# A minibinder against a nucleic acid-binding protein

The target is a nucleic acid-binding protein with this sequence: MPKNNETVFDFPSDLLDAQVALHRARHASEEYARTLPWSAEPMAGWEADKQLHSSYRSSKPDSPGYTDDQRSEAARLRAEVLRLSAVVSTHPFWETVENGKVVEARMRLKHAHEPPAEA

The starting minibinder has this sequence: SLPVPDQDGNELLITKESEERLKALMRRILSSGNPEKFYGFKTTIVLKDGTTIPVRFTDSFEDDGMNIFIFKDDNGYQYVIFLQ

In silico complex, binder last:
């Protein structure tokens, strides 16, 4: 029988947990961002601008920008994403990975804990 | 501004001059298509309080649409810089 020659990475449990936390933090940040105006600062919108020889620019309504509460919450969620991303990316495990395999190992970690489709 | 958490997740407040220098380096690394050629490249992170941290570039990769650049100081302490 042919052998599967795929590299196996033994991710430490604290790294796996941090990756799960990062995934959840990203999801929370993205979900909250979908509730916000299209710009963080107040901005005048525009009508669609259709040019025969240039790219189209779709319309945008005026944006009121973020309220103070929206700005604070978006910043909190973003900061947690960045904190967890730094913890994952600088984990000592990466120093144990063979030269030339770190990129593969990082890609594998992103999917190592994939949650069920729906519970 | 340019997010610069250290390896413990603490945000560093860097000067605009340091931010612009770091961005230029990171864009140069990205445009090369070969970040390994820049491993060990020495630069400084300059904090708003005047502190200068000599560092060297050690790794970069993309994660979730963000480019992540890792720098180490002389003690091996790591700094992470995010470039969208």
């Amino acid at each position: 029988m042919p052998k599967n020659n795929e590299t196996v990475f033994d991710f430490p449990s604290d790294l796996l947990d941090a990756q799960v936390a990062l995934h959840r933090a990203r999801h929370a940040s993205e979900e909250y961002a979908r509730t916000l105006p299209w710009s963080a600062e107040p901005m005048a919108g525009w009508e669609a601008d259709k040019q025969l020889h240039s790219s189209y620019r779709s319309s945008k309504p005026d944006s009121p920008g973020y309220t103070d509460d929206q700005r604070s919450e978006a910043a909190r969620l973003r900061a947690e994403v960045l904190r967890l991303s730094a913890v994952v990316s600088t984990h000592p495990f990466w120093e144990t990975v063979e030269n030339g395999k770190v990129v593969e190992a990082r890609m594998r970690l992103k999917h190592a804990h994939e949650p069920p489709a729906e519970a | 501004s340019l997010p610069v958490p250290d390896q413990d997740g603490n945000e560093l407040l860097i000067t605009k001059e340091s931010e612009e220098r770091l961005k230029a380096l990171m864009r140069r690394i990205l445009s090369s298509g070969n970040p390994e050629k820049f491993y060990g490249f020495k630069t400084t992170i300059v904090l708003k309080d005047g502190t200068t941290i000599p560092v060297r570039f050690t790794d970069s990769f993309e994660d979730d649409g963000m480019n992540i650049f890792i720098f180490k100081d002389d003690n091996g302490y790591q700094y992470v810089i995010f470039l969208q």

All structures and binding outcomes described here are computed predictions, and none has been measured in an experiment.

## The strands facing target Ser89 and Thr90

Trial 1 makes the mutation I70Y in the binder's fourth strand, where Ile70 rests against target Ser89. The variant is predicted to bind far more weakly, so the starting design remains the parent sequence, the best so far and the basis for the next trial. The variant cannot be placed reliably on the target. A likely explanation is that the space suits a compact aliphatic side chain and cannot hold a large, rigid ring.

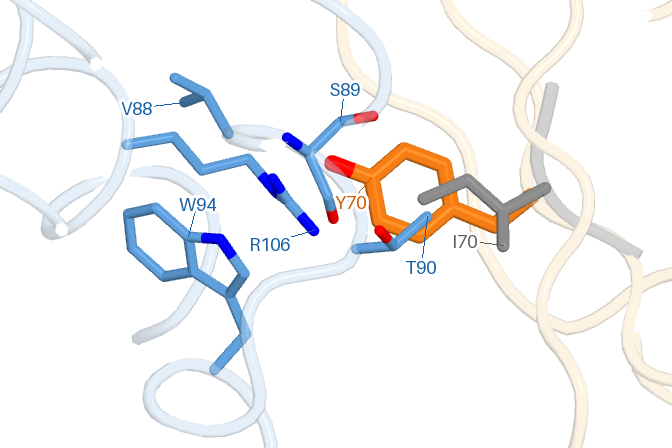
I70Y is overlaid on the parent's pose, with the old side chain in gray, the new one in orange, and target Val88, Ser89, Thr90, Trp94 and Arg106 in blue. Throughout, dashed lines are the polar contacts of just the one model drawn; the description keeps to bonds found in a majority of the models.

Trial 2 combines G40D+Q78I. Gly40, in the second strand, has no stable contact with the target, while Gln78, in the fifth, lies against target Thr90 and hydrogen-bonds to its backbone. Predicted binding is much weaker, and no dependable bound arrangement emerges. An isoleucine side chain cannot form that hydrogen bond, and replacing a glycine may strain the fold, so either mutation could be responsible.

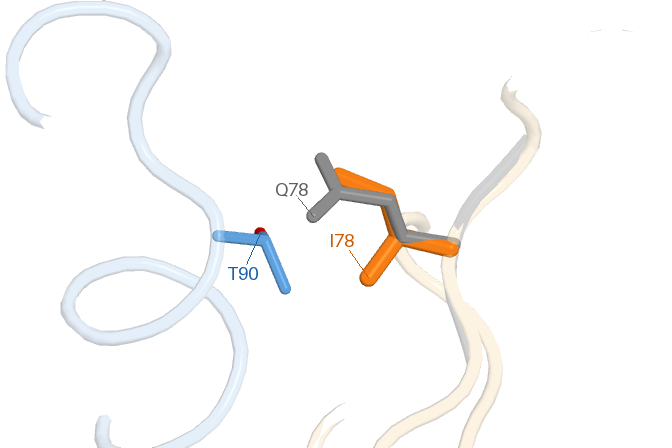
Q78I is shown beside target Thr90.

Trial 3 changes the same Thr90-facing glutamine on its own, with Q78K. This design is predicted to bind more tightly and becomes the parent sequence. Lys78 keeps the packing and the backbone hydrogen bond at Thr90, and adds a salt bridge to target Glu95. The gain probably arises because lysine's long, flexible chain does glutamine's job while bringing a positive charge to a nearby carboxylate.

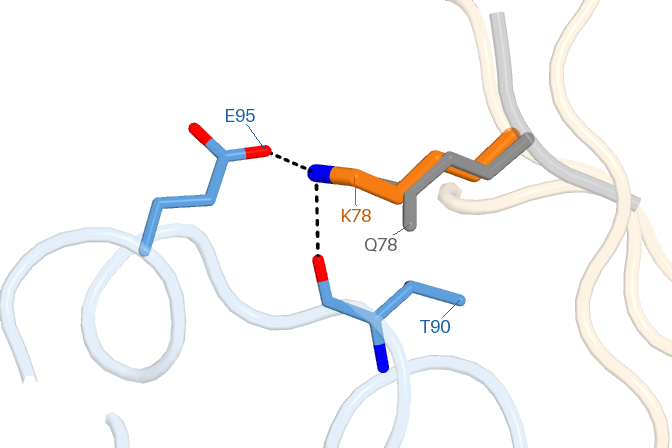
Q78K is shown with target Thr90 and Glu95.

Trial 4, K42P+K78N, replaces that new lysine along with Lys42, a second-strand residue with no lasting target contact. The pair is predicted to bind more weakly. Asn78 still touches target Thr90, as binder Ile70 now does, but the hydrogen bond and the salt bridge are gone. Asparagine is neutral and probably too short for these partners, although Pro42, which stays off the target, could also disturb its strand.

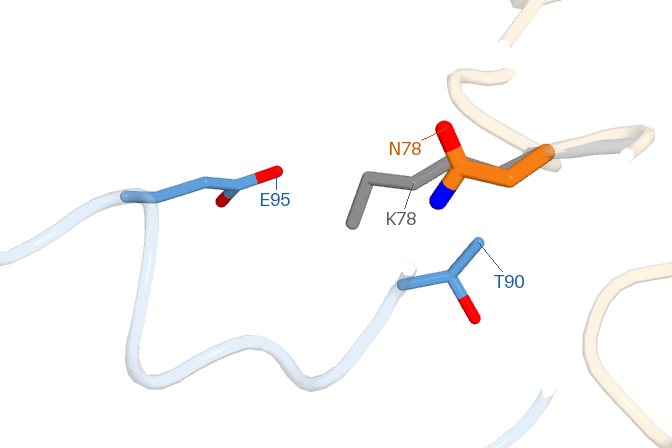
K78N appears alongside target Thr90 and Glu95.

## Contacts with target Arg26, Ala86 and Arg106

Trial 5 introduces F61E+D64E. Phe61, in the third strand, lies against target Ser89 and Arg106, and the loop residue Asp64 packs and forms a salt bridge with target Arg26. The variant is predicted to bind far more weakly, and its position on the target is uncertain. Losing the aromatic surface is a plausible cause, even though glutamate might seem a good partner for arginine. The longer acid at position 64 may also fit poorly, and the effects cannot be separated.

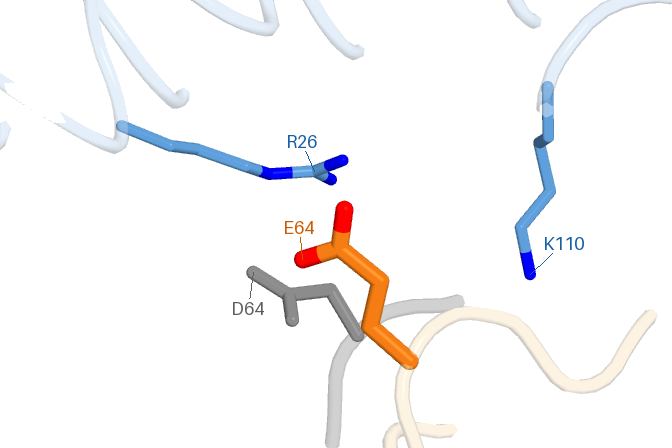
D64E is superimposed on the parent's pose, near target Arg26 and Lys110.

Trial 6 tests P5V+I14V. Pro5, in the first strand, sits against target Ala86, whereas Ile14 lies in a loop without a steady target partner. The result is predicted to bind far more tightly, and both mutations join Q78K in the parent sequence. Val5 touches the same alanine and Val14 remains out of contact, so the contacts alone do not explain the gain. Valine favors strands and has the backbone NH that proline lacks, which may stabilize this segment, but neither mutation is tested alone.

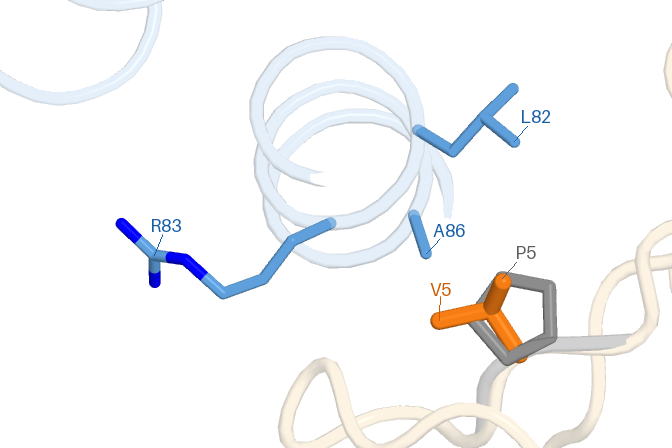
P5V is shown with target Leu82, Arg83 and Ala86.

Trial 7 makes I81V at a fifth-strand position that does not engage the target. Predicted binding is about the same, and the parent sequence is retained. Val81 makes no stable contact either. Side chains alternate sides along a strand, so this one probably points away from the face on which binder Val80 and Phe82 meet the target.

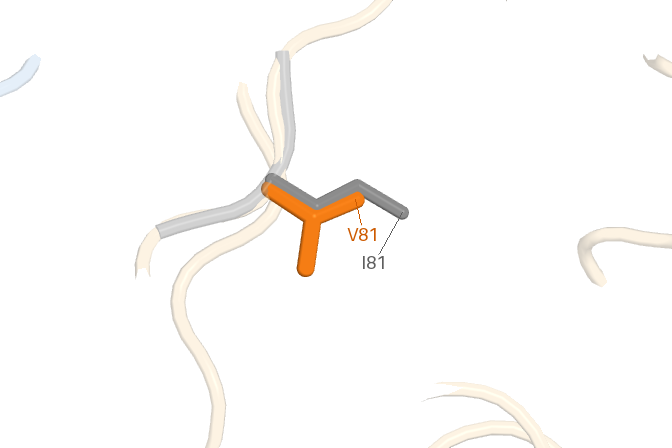
I81V is shown with no target residue close enough to draw.

In trial 8, D59L replaces the third-strand aspartate that forms a salt bridge with target Arg106. Weaker binding is predicted. Leu59 only grazes target Val102 and Arg106. Elsewhere, binder Lys78 loses its hydrogen bond to Thr90, and binder Phe82 loses a contact it has in the parent with target Ala86. Such slight hydrophobic contact apparently cannot make up for the lost charge pair.

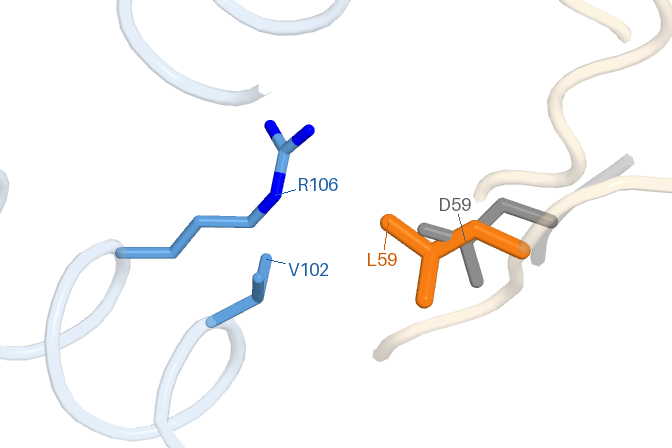
D59L appears with target Val102 and Arg106.

## The periphery and target Glu95

Trial 9 pairs L13E+T58S, in a loop and the third strand respectively, where neither original residue holds a contact with the target. The binding prediction is essentially unchanged, and the pair is not carried forward. The new side chains also stay clear of the target. The hydrogen bond from binder Lys78 to target Thr90 disappears, which suggests that it is dispensable while the salt bridge remains.

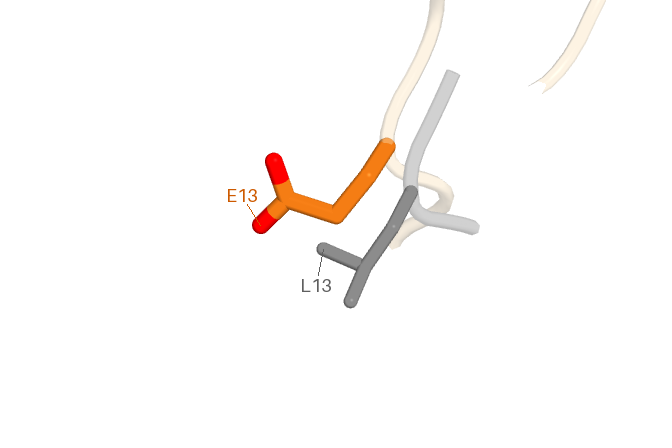
L13E is shown without target residues, as none lies close enough.

Trial 10 applies L13E alone at that non-contacting loop position. Again the design is predicted to bind about as tightly as the parent sequence, which stays in place. Glu13 finds no target partner, and binder Phe82 loses touch with target Ala86, so that particular contact seems to matter little.

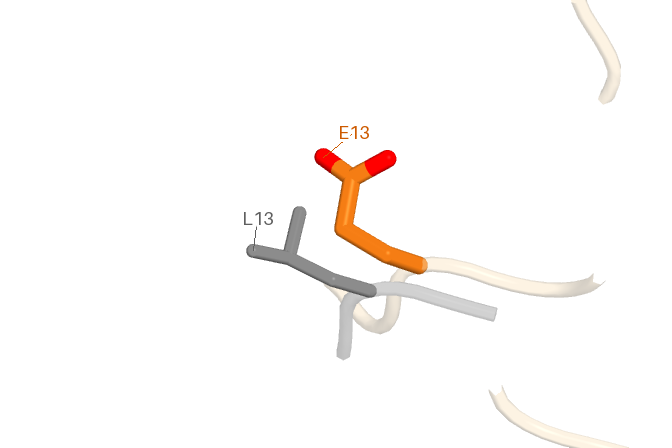
The single mutation L13E is shown, with no target residue near enough to include.

Trial 11 makes N67D+Y77F in the fourth and fifth strands, at positions without persistent target contacts. No appreciable change in binding is predicted, and neither mutation is kept. Asp67 and Phe77 remain outside the interface, and their close resemblance in shape to the original residues probably makes them easy to accommodate.

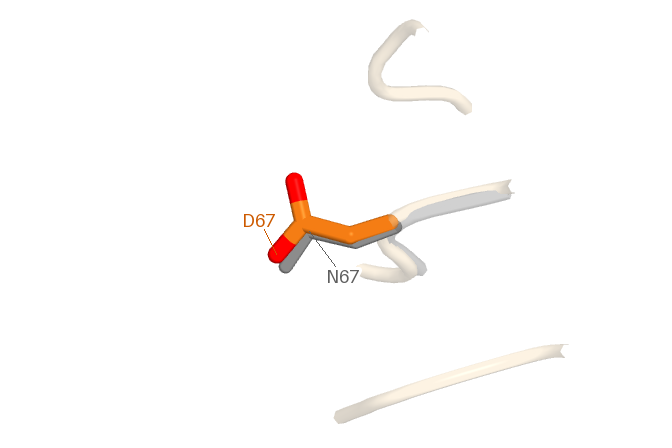
N67D is pictured with no target residue in drawing range.

Trial 12 introduces D8E+K72E. The loop residue Asp8 brushes target Val87, and Lys72, in the fourth strand, forms a salt bridge with target Glu95. Predicted binding holds roughly level, so the parent sequence stands. Glu8 still brushes Val87, Glu72 now puts a negative charge near Glu95, and binder Lys78 loses its hydrogen bond to Thr90. The contacts do not explain this tolerance well, though Lys78 still pairs with Glu95 and may make Lys72 redundant.

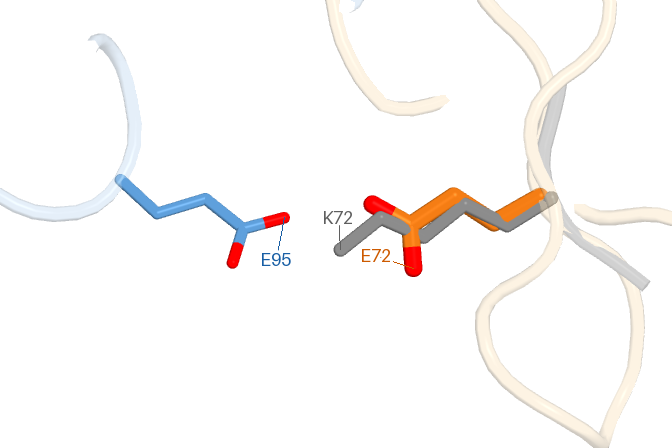
K72E is shown next to target Glu95.

## Loops and strands along the target helices

Trial 13 alters two loop positions with G9Y+D64Q. Gly9 makes only glancing contact with target Arg83 and Val87, while Asp64 pairs with target Arg26 and lies near the like-charged target Glu30. This variant is predicted to bind more weakly. Tyr9 settles against target Arg83, Ala86 and Val87, binder Glu62 gains a backbone hydrogen bond with target Lys110, and binder Phe82 leaves Ala86. Gln64 still touches Arg26 but cannot form the salt bridge. That loss may outweigh the added contacts, or the loop may need glycine's flexibility.

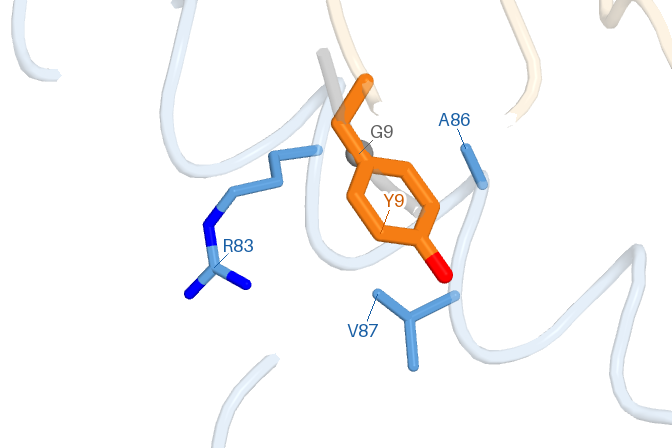
G9Y is shown with target Arg83, Ala86 and Val87.

Trial 14 tests D63N+F82L. Asp63, in the third strand, forms salt bridges with target Arg26 and Lys110, and binder Phe82, in the fifth, covers target Leu82, Ser85 and Ala86. The prediction is for weaker binding. Asn63 instead hydrogen-bonds to target Gln19, and the binder's new leucine reaches only target Leu82 and Ser85.

The whole binder also shifts. Its Glu11 now pairs with target Arg78 and touches target Leu82, its Glu62 pairs with Lys110, and its Asp64 is no longer close to Glu30. Meanwhile, its Lys72 loses the salt bridge to Glu95 and its Lys78 loses the hydrogen bond to Thr90. The original charge, the aromatic ring or both may help to hold the parent's orientation.

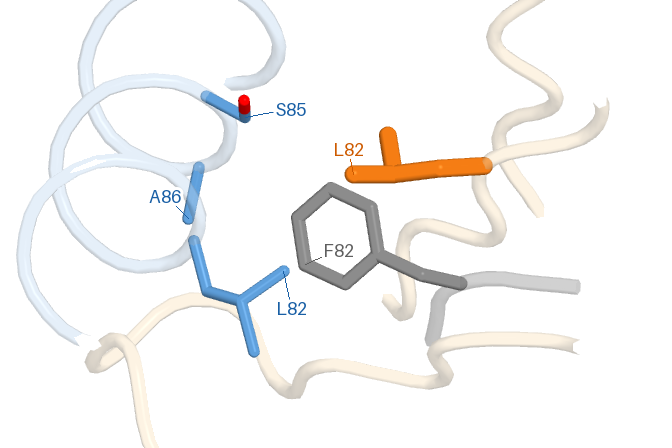
The binder mutation F82L appears with target Leu82, Ser85 and Ala86.

Trial 15 makes S60A in the third strand, where Ser60 has no regular target contact. The variant is predicted to bind about as well as the parent sequence and is not adopted. Ala60 gains no contact, and the serine hydroxyl appears unnecessary even though the residues on either side touch the target.

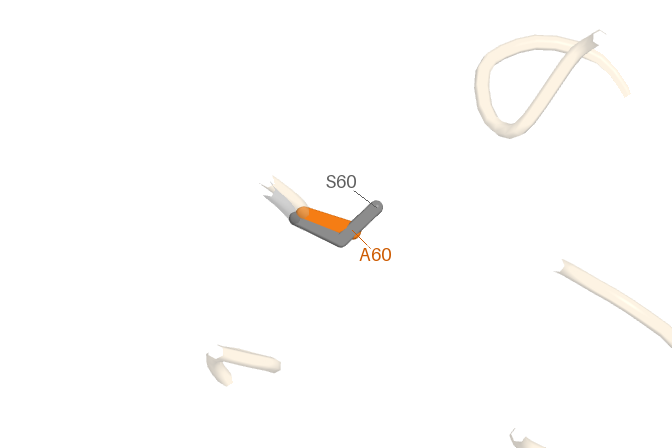
S60A is shown with no target residue close enough to appear.

Trial 16 combines K78Q+Q84F. Lys78 engages target Thr90 and Glu95, while Gln84, at the binder's C-terminus, just reaches target Arg78. Together the mutations are predicted to weaken binding. Phe84 packs against Arg78, and binder Gln78 preserves the packing and hydrogen bond at Thr90 but lacks the salt bridge to Glu95. The missing charge is the likely cause, since trial 3 isolates the reverse exchange, although an effect of Phe84 cannot be excluded.

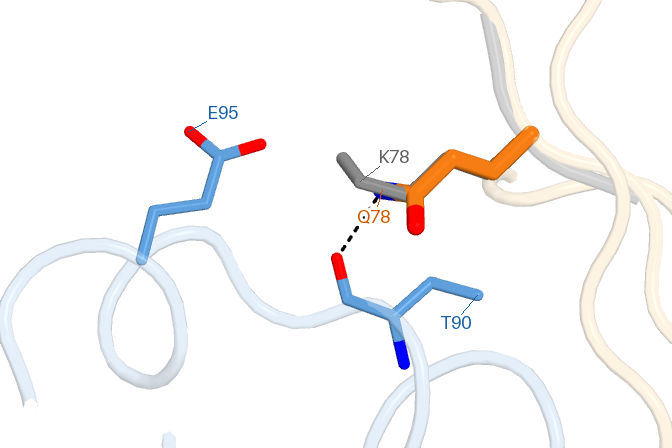
K78Q is shown beside target Thr90 and Glu95.

Trial 17 makes N67D alone, at the fourth-strand asparagine that has no steady target partner. Predicted binding stays about the same, and the parent sequence is unchanged. Asp67 forms no stable contact, which agrees with trial 11 in suggesting that this position tolerates a negative charge.

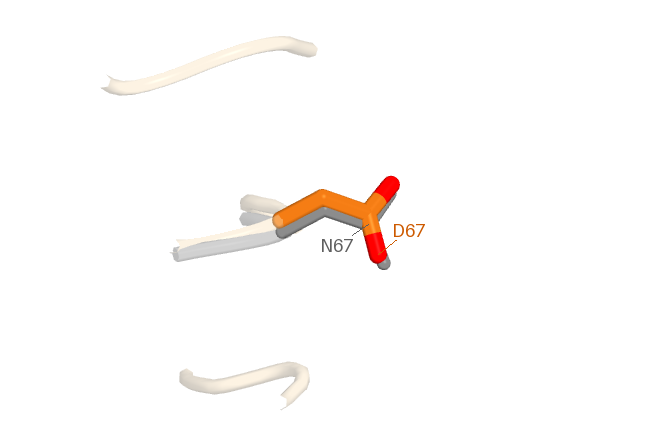
The single mutation N67D is shown, with no target residue near enough to draw.

## The interface as a whole

The best design carries P5V+I14V+Q78K. It is predicted to bind far more tightly than the starting design, and its interface is modelled with confidence.

Its sequence is: SLPVVDQDGNELLVTKESEERLKALMRRILSSGNPEKFYGFKTTIVLKDGTTIPVRFTDSFEDDGMNIFIFKDDNGYKYVIFLQ

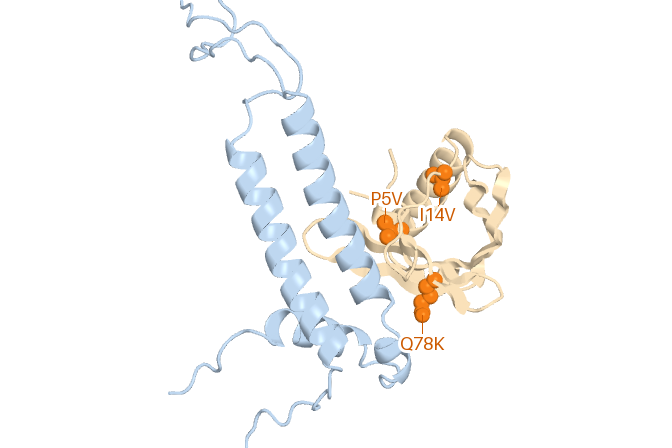
The final complex is shown with the target in pale blue, the binder in pale orange and the side chains that differ from the start as orange spheres.

The predictions favor a binder whose strands lay nonpolar side chains against the target's helices. Binder Pro3, Met66 and Phe82 gather around target Leu82, with Phe82 extending over Ser85 and Ala86. Binder Val5 and Val80 also meet Ala86, while Phe61 and Ile70 meet target Ser89. Position 70 strongly favors isoleucine over tyrosine. Valines at positions 5 and 14 and aromatic rings at 61 and 82 are also favored, though that evidence comes from paired mutations.

Around this packing, the predictions favor complementary charges: an acid at binder position 59 for target Arg106, an acid at 63 for Arg26 and Lys110, and aspartate at 64 for Arg26. Position 78 does best with a long, positive side chain that lies on target Thr90, as binder Gln7 also does, and reaches Glu95. Single mutations support Asp59 and Lys78 most directly, whereas the charge of Lys72 appears dispensable.

The changes to avoid, by these predictions, are a bulky ring at position 70, a neutral residue at 59 or 78, and combinations that remove the rings at 61 or 82 or the acids at 63 or 64. Most mutations outside the interface leave predicted binding unchanged, and extra aromatic packing at its edge does not rescue the variants that give up a salt bridge at position 64 or 78.